# Shaping a minibinder against archaemetzincin

The site on archaemetzincin, a zinc metalloprotease from archaea, poses a problem of mixed chemistry. Aromatic and aliphatic side chains lie among lysines, arginines and histidines, on a surface built from helices, strands and loops. A binder has to cover the greasy patches without stranding the polar groups beside them.

Target sequence: MIPDGEAGRALKPALSIFPGMRLALFHDRRSMADVACLKAALEDCYGTFGLRVEERGYLYVPFQGQKLNAAMLLKHLDRTVEREKVLWLLSSELFYPGIGAVFGCCTDRVALLDSRLDPEVLAKEARHEVGHLLGLGHCQKTCVMSLSQTEERAREKPSRLCDSCAARLRSEISL

The starting design is a 75-residue minibinder that meets the site with its second and third helices and its C-terminal tail.

Starting sequence: MERKFEILLRVVKRFIKENNIEDPEDIENLLEFALGFLEENPDITDEEEFEEELTDHLDYFVKEVLKAGDLEVYI

Co-folded model of the target and the binder:
């Protein structure tokens, strides 16, 4: 329950249990060690908006390769886990046809993330993908929602939302 | 093990032919999906059960993943 200082919101003290504020976090065979850290990082960033991360455990990766086709995996994830918002940690290089190598990608509901990223970068990119799942677009400001195509760029951007994106997210969730 | 792989190849070839899969990338993805099934299901020892479940697995892949329309995606 969100306590004091939110008198205008006291009408709904259990906002964190609304379906749109739950994230199912899955991992592959090699990324289990990243789960607790990412759950903490995501809830630190989005918990004030009511996000709750649910550790769902292992989800089998049905492809055999050093590089995984992200477009195929997104479709598979979409069909395998219905109705929930999902983040799937994969200890493999991801590529998206027509774009190339990506750290992660998502739809409005399901997301993939390359867990081999450096821990600092991994946390930021997890926050980035989950921002998309919560309805945010890319941001041109100093913001975790800014596009990062290299680890160097990802290290340079902040780990948190800018005020504009935070305000937008509050507006979307209050409905 | 060796027999399951032979069944796998036969089923994959059948799917390629019956679904007119011609793109080499699609063929590779179908094979990788089938190999993933083999890796995840080492406990299926009955050959008829293995073939039946593999067939269902590949039918799902072709219909819901390979032929499904593109999703709206963010990077």
């Amino acid at each position: 329950m969100i306590p004091d200082g939110e008198a205008g919101r006291a009408l709904k003290p259990a906002l964190s249990i609304f379906p749109g504020m739950r994230l199912a976090l899955f991992h592959d065979r090699r990324s289990m060690a990243d789960v607790a850290c990412l759950k903490a990082a995501l809830e630190d960033c989005y918990g004030t908006f009511g996000l709750r991360v649910e550790e769902r455990g292992y989800l089998y990766v049905p492809f055999q390769g050093q590089k995984l086709n992200a477009a195929m995996l997104l479709k598979h994830l979409d069909r395998t886990v219905e109705r929930e918002k999902v983040l799937w940690l994969l200890s493999s290089e991801l590529f998206y046809p027509g774009i190339g190598a990506v750290f992660g990608c998502c739809t409005d509901r399901v997301a993939l993330l390359d867990s081999r990223l450096d821990p600092e970068v991994l946390a930021k990119e997890a926050r980035h993908e989950v921002g998309h799942l919560l309805g945010l677009g890319h941001c041109q400001k100093t913001c975790v929602m800014s596009l990062s195509q290299t680890e160097e760029r990802a290290r340079e951007k902040p780990s948190r939302l800018c005020d504009s994106c935070a305000a937008r997210l509050r507006s979307e969730i209050s409905l | 093990m060796e027999r399951k792989f032979e069944i796998l190849l036969r089923v994959v070839k059948r799917f390629i032919k019956e679904n007119n899969i011609e793109d080499p990338e699609d063929i590779e993805n179908l094979l990788e999906f089938a190999l993933g099934f083999l890796e995840e299901n080492p406990d299926i020892t009955d050959e008829e059960e293995f073939e039946e479940e593999l067939t269902d697995h590949l039918d799902y892949f072709v219909k819901e993943v390979l032929k499904a329309g593109d999703l709206e995606v963010y990077i």

All structures and outcomes here come from a structure prediction model and are untested by experiment. Each variant is built on the best design so far, the incumbent, and compared with it.

## E40Y

Were the binder to take on E40Y, the predicted result would be a large loss of binding. On the binder's second helix, E40 forms a salt bridge with target R29 and rests against target Y60. Tyrosine keeps the packing but has no charge to offer the arginine, which likely accounts for the loss. The starting design remains the incumbent.

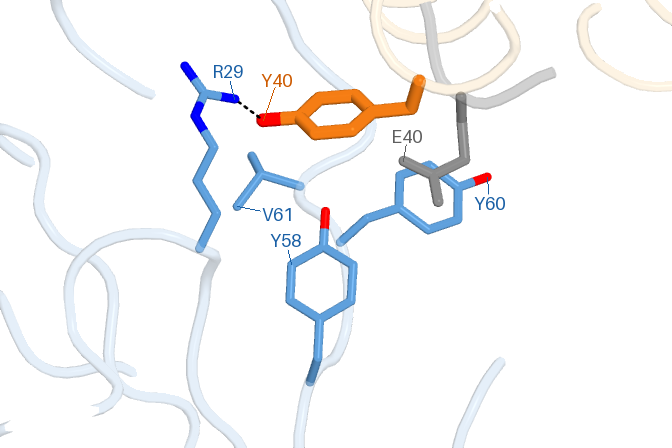
E40Y near target R29, Y58 and Y60, with the old side chain in gray, the new one in orange and target residues in blue. The close-ups each come from a single predicted structure, whose polar contacts are dashed; the text follows the consensus of the predictions, so the two can differ.

## G69P

Introduced into the binder, G69P improves the predicted affinity. This position lies in the loop after the third helix, and either residue only grazes target K75. The gains appear nearby: the backbone of binder V65 now hydrogen-bonds to K75, and binder L71 reaches target D78, though binder E32 slips off target F63. Proline may stiffen the loop in a shape that suits the site. This variant becomes the incumbent.

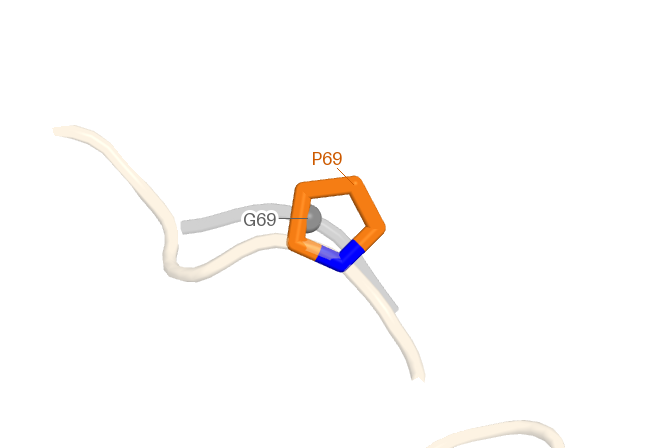
G69P, with no target residue close enough to be drawn.

## E64Q

Per the model, E64Q probably leaves recognition of the target intact. On the binder's third helix, E64 lies against target R79 and forms a salt bridge with it. Glutamine keeps the packing and substitutes a hydrogen bond, so the charge seems dispensable here. The incumbent keeps E64.

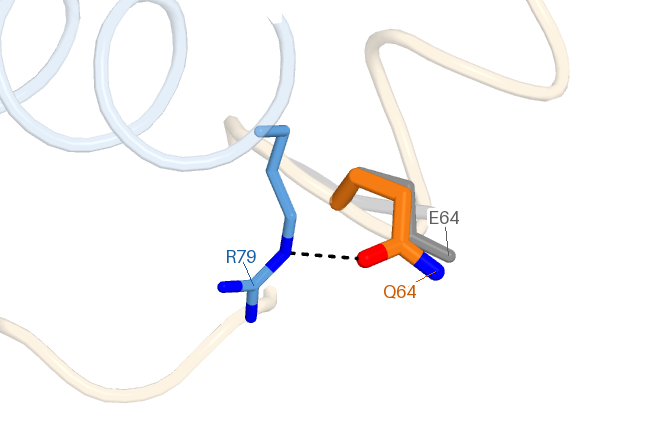
E64Q beside target R79.

## V73I/Y74R

The V73I/Y74R change is computed to be neutral for binding. In the binder's tail, isoleucine at 73 stays against target Y96 while trading target L74 for C106. Arginine at 74 gives up the tyrosine's packing against target C106 and T107, but retains the contact with H132 and the backbone hydrogen bond to C106. Binder I75 also picks up target L147. Neither mutation is kept.

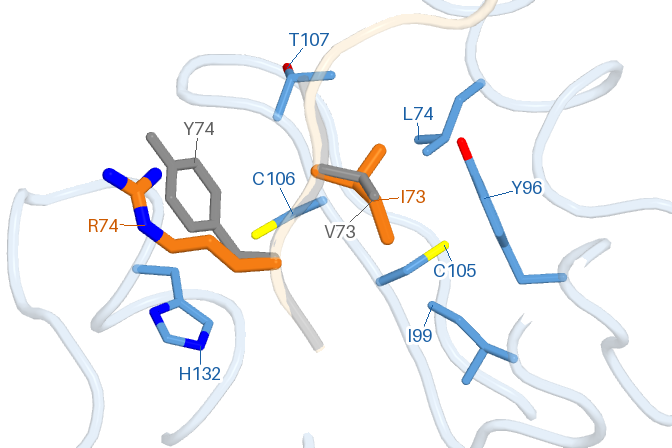
V73I/Y74R among target L74, Y96, C106, T107 and H132.

## Y74R

With Y74R alone, the prediction is no change in binding. The contacts at binder positions 74 and 75 shift just as they do in the double variant, which suggests V73I contributes little either way. Position 74 may tolerate so different a side chain because its hydrogen bond to target C106 runs from backbone to backbone. The incumbent stands.

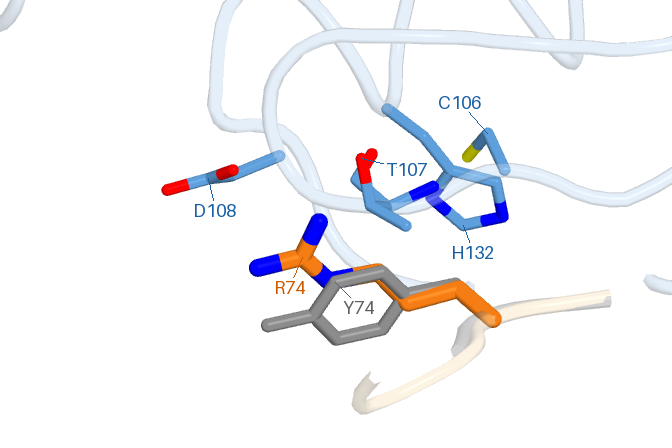
Y74R beside target C106, T107 and H132.

## G36A/E64D

Introduced together, G36A and E64D conserve the predicted affinity. On the binder's second helix, G36 makes a backbone hydrogen bond to target Y60; alanine loses that bond but packs against target P62 and F63. The shorter aspartate at 64 still touches target R79, without the salt bridge. Binder E40 gains contact with target Y58, and binder H57 hydrogen-bonds to target Y60. Gains and losses may cancel, and the pair is not adopted.

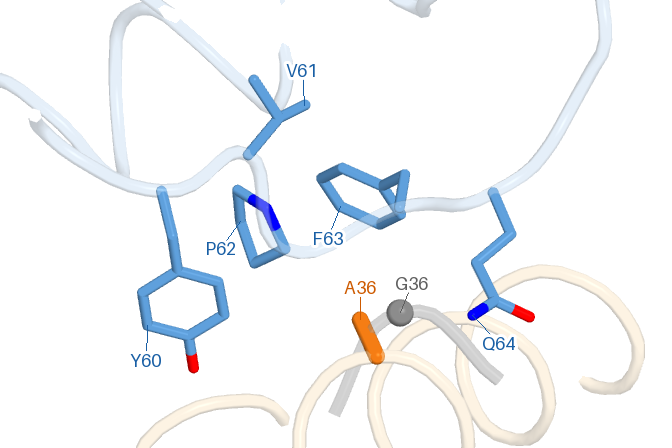
G36A beside target Y60, P62 and F63.

## N29S/A68T

According to the model, N29S/A68T probably enhances recognition of the target. Serine at 29, on the binder's second helix, touches target M72 as asparagine does. Threonine at 68, in the loop, preserves alanine's backbone hydrogen bond to target K75. These unchanged contacts do not explain the gain, and neither mutation can be credited separately. Both join G69P in the new incumbent.

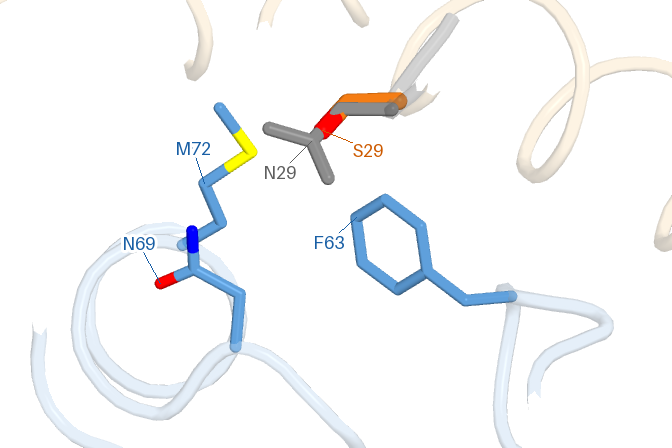
N29S near target F63, N69 and M72.

## T68D

The T68D change is predicted to hurt binding. Aspartate keeps the loop's backbone hydrogen bond to target K75 and even adds a salt bridge with target R79, so the contacts give no reason for the decline. One possibility is that another acid near binder E64 and D70 costs more in repulsion and lost hydration than the bridge repays. T68 stays.

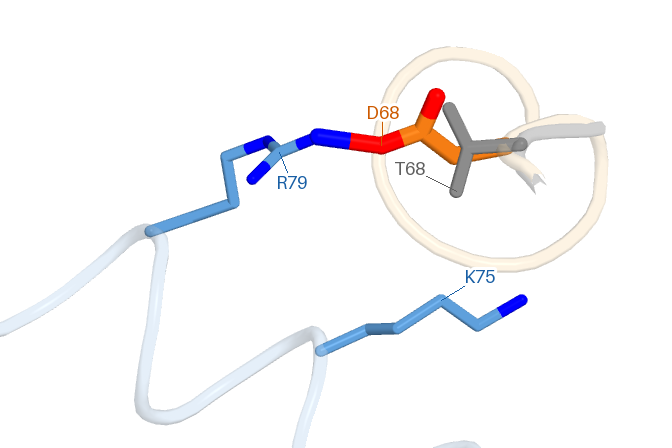
T68D beside target K75 and R79.

## E40Q/F61A

Were the binder to carry E40Q/F61A, the model would expect a large loss of binding. It cannot place this variant with confidence, so the new contacts are unknown. Glutamine removes the charge that pairs with target R29, while alanine removes a ring on the binder's third helix that lies against target F63 and M72. Either or both could be responsible, and the incumbent is unchanged.

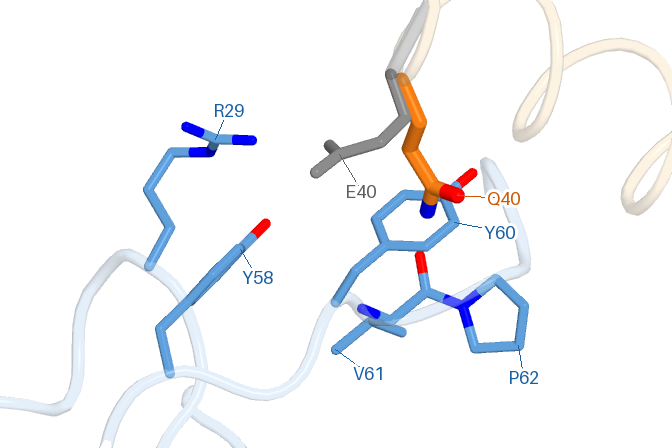
E40Q near target R29, Y58 and Y60, with the variant laid onto the earlier design's pose.

## F33M/E40P

Placed in the binder, F33M/E40P severely compromises the predicted affinity. On the second helix, methionine at 33 meets target P62 and F63, as phenylalanine does. Proline at 40 still touches target Y60, but it loses the salt bridge to R29 and may distort the helix. The outcome fits a need for that bridge, although the pair cannot isolate it. Both mutations are dropped.

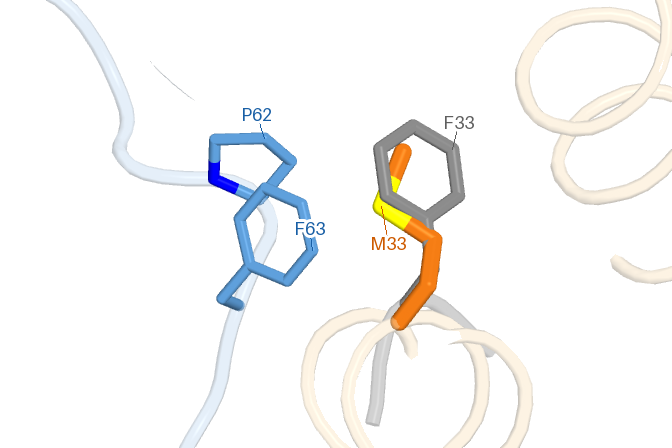
F33M against target P62 and F63.

## F61L

Per the model, F61L probably impairs recognition of the target, and by a wide margin. Binder F61 spans target F63 and M72, whereas leucine reaches only F63. Binder L66 picks up M72, but binder E32 and L35 lose their hold on target Q64, including E32's backbone hydrogen bond. The ring appears to fill a space that helps seat both helices, one that smaller side chains leave partly empty. F61 is retained.

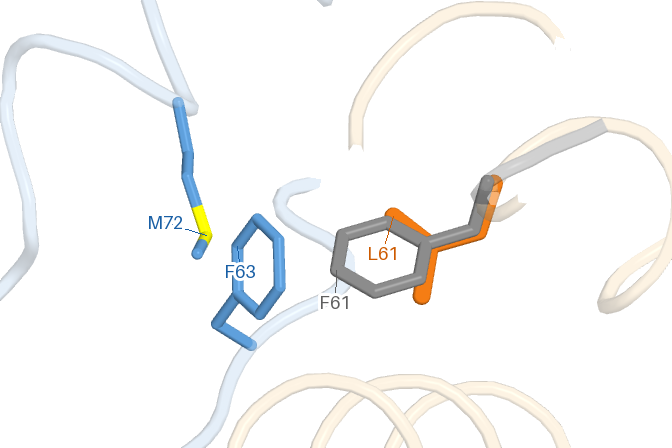
F61L beside target F63 and M72.

## I75N

The I75N change hurts binding in the prediction. The binder's last residue, I75, nestles against target I99, V102 and L147. Asparagine preserves the backbone hydrogen bond to target H128 but loses this packing, and binder V73 comes away from target C105. A polar amide is probably a poor match for such an aliphatic patch. The incumbent keeps I75.

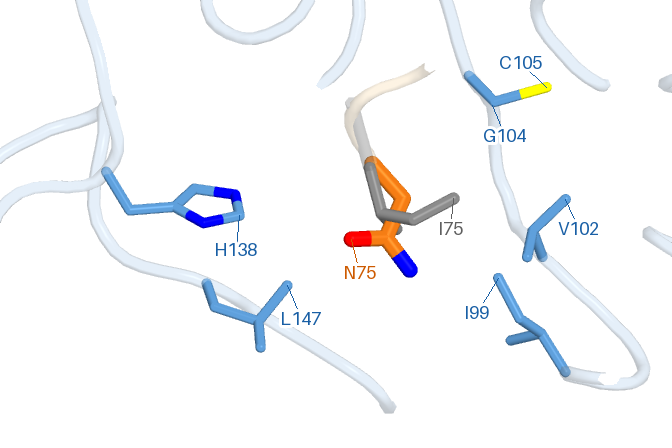
I75N among target I99, V102 and L147.

## D70F

Should the binder take on D70F, the computed result would be weaker binding. In the loop, D70 forms a salt bridge with target K75, while phenylalanine merely brushes K75 and Y96. The tail rearranges too: it gains contacts with target C106, G137 and Y96, but loses others with C105 and T107, along with the hydrogen bond to H128. The salt bridge may help hold the tail in position. D70 stays.

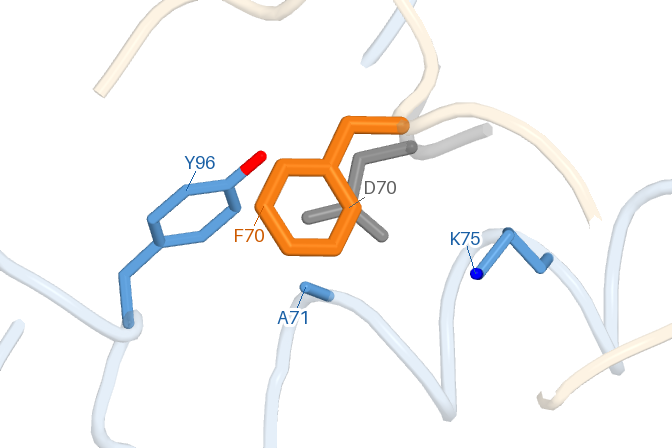
D70F near target A71, K75 and Y96.

## F33M

Introduced alone, F33M lowers the predicted affinity. Both side chains touch target P62 and F63, so the contacts do not explain the loss, though a flat ring may fit against those rings better than a flexible methionine. The drop is smaller than with F33M/E40P, implying that the proline does additional harm. The incumbent holds.

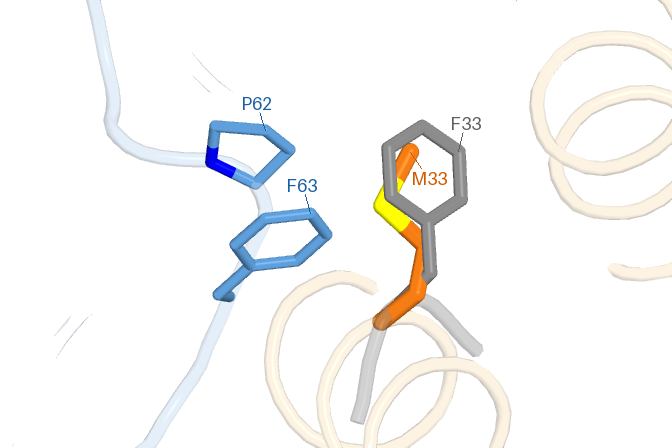
F33M beside target P62 and F63.

## E32Q

In the model, E32Q probably enhances recognition of the target. On the binder's second helix, E32 lies against target F63 and Q64 and shares a backbone hydrogen bond with Q64. Glutamine keeps all of this and adds a hydrogen bond to the backbone of target K67. Its amide can donate to a backbone carbonyl, as a carboxylate cannot, which plausibly explains the gain. E32Q enters the incumbent.

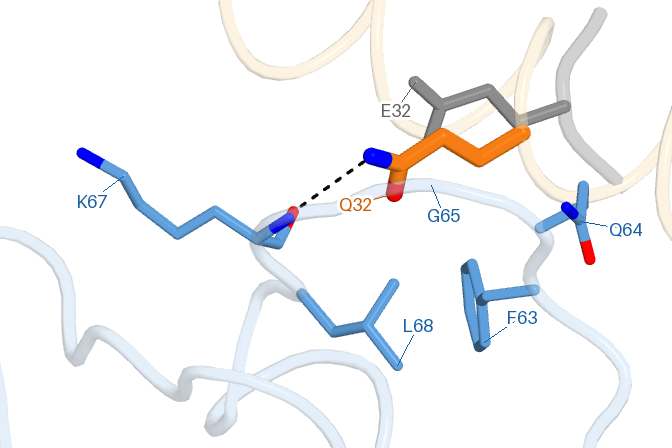
E32Q beside target F63, Q64 and K67.

## Y60T/I75H

The Y60T/I75H change is expected to hurt binding badly. On the third helix, binder Y60 packs against and hydrogen-bonds to target H76; the short threonine loses both interactions and only skims target R79. Histidine at 75 touches target Y96 and I99 but gives up V102, L147 and the bond to H128. Binder V65 also leaves H76, and small gains elsewhere apparently fail to compensate. The blame cannot be divided, and neither mutation is kept.

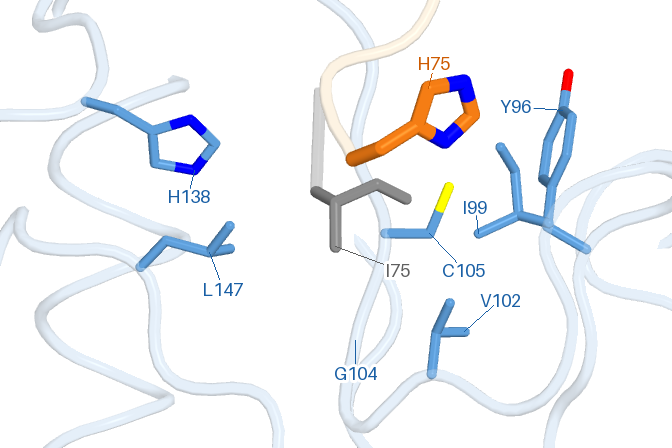
I75H among target Y96, I99, V102 and L147.

## L35P

Were the binder to adopt L35P, the modelled result would be a loss of binding. Binder L35 rests against target Q64, which proline hardly reaches. Although binder E39 gains a hydrogen bond to Q64, binder E40 loses its bond to target Y58 and binder F61 leaves target M72. Proline lacks the backbone NH that a helix relies on, so it may unsettle the second helix. L35 remains.

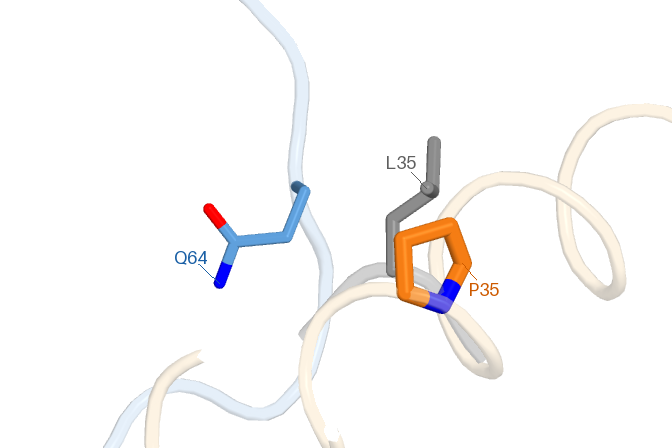
L35P beside target Q64.

## G36D

Introduced into the binder, G36D sharply reduces the predicted affinity. Aspartate hydrogen-bonds to target Y60 and Q64 and presses against them as well as P62 and F63, while binder E39 also bonds to Q64. However, binder Q32 loses its contact with F63 and its hydrogen bonds to the Q64 and K67 backbones. Since alanine is tolerated here alongside E64D, the likely trouble is a larger, charged group wedged into a tight space. The incumbent keeps G36.

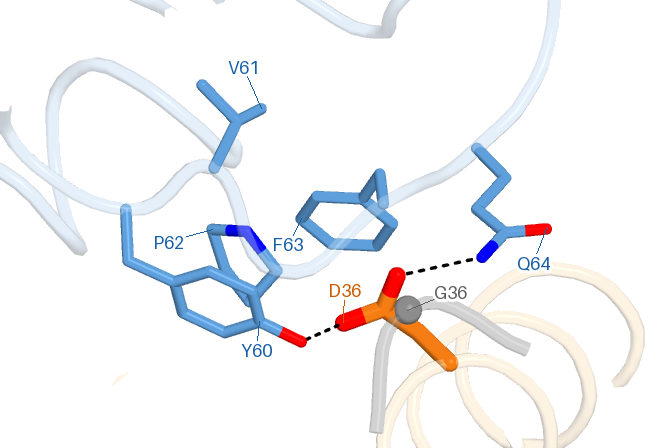
G36D among target Y60, P62, F63 and Q64.

## The resulting design

The best design carries N29S/E32Q/A68T/G69P. It has a confidently modelled interface and is predicted to bind far better than the starting design.

Final sequence: MERKFEILLRVVKRFIKENNIEDPEDIESLLQFALGFLEENPDITDEEEFEEELTDHLDYFVKEVLKTPDLEVYI

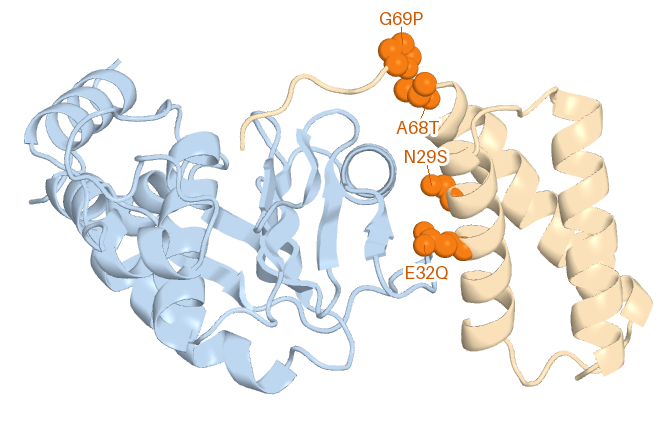
The whole final complex, with the target in pale blue, the binder in pale orange and side chains that differ from the start as orange spheres.

## What this target wants from a binder

The predictions favor aromatic rings against the target's P62, F63 and M72, supplied by binder F33 and F61, and an aliphatic residue at binder position 75 against target I99, V102 and L147. Binder Y60, facing target H76, also looks worth keeping, though it is changed only in a pair.

They favor acids at specific sites: binder E40 opposite target R29, and binder D70 opposite target K75. Charge appears optional at binder position 64, and at 32 a neutral amide that reaches the target's backbone does better. In the loop, proline is preferred at 69, and threonine at 68 helps in combination with serine at 29. Position 74, which bonds through its backbone, accepts either tyrosine or arginine.

The predictions argue against aspartate at binder positions 36 and 68, proline in the second helix, smaller side chains at 61 and polar ones at 75. They favor keeping position 36 tiny, so that the second helix can lie close to the target and preserve the hydrogen bonds made by Q32.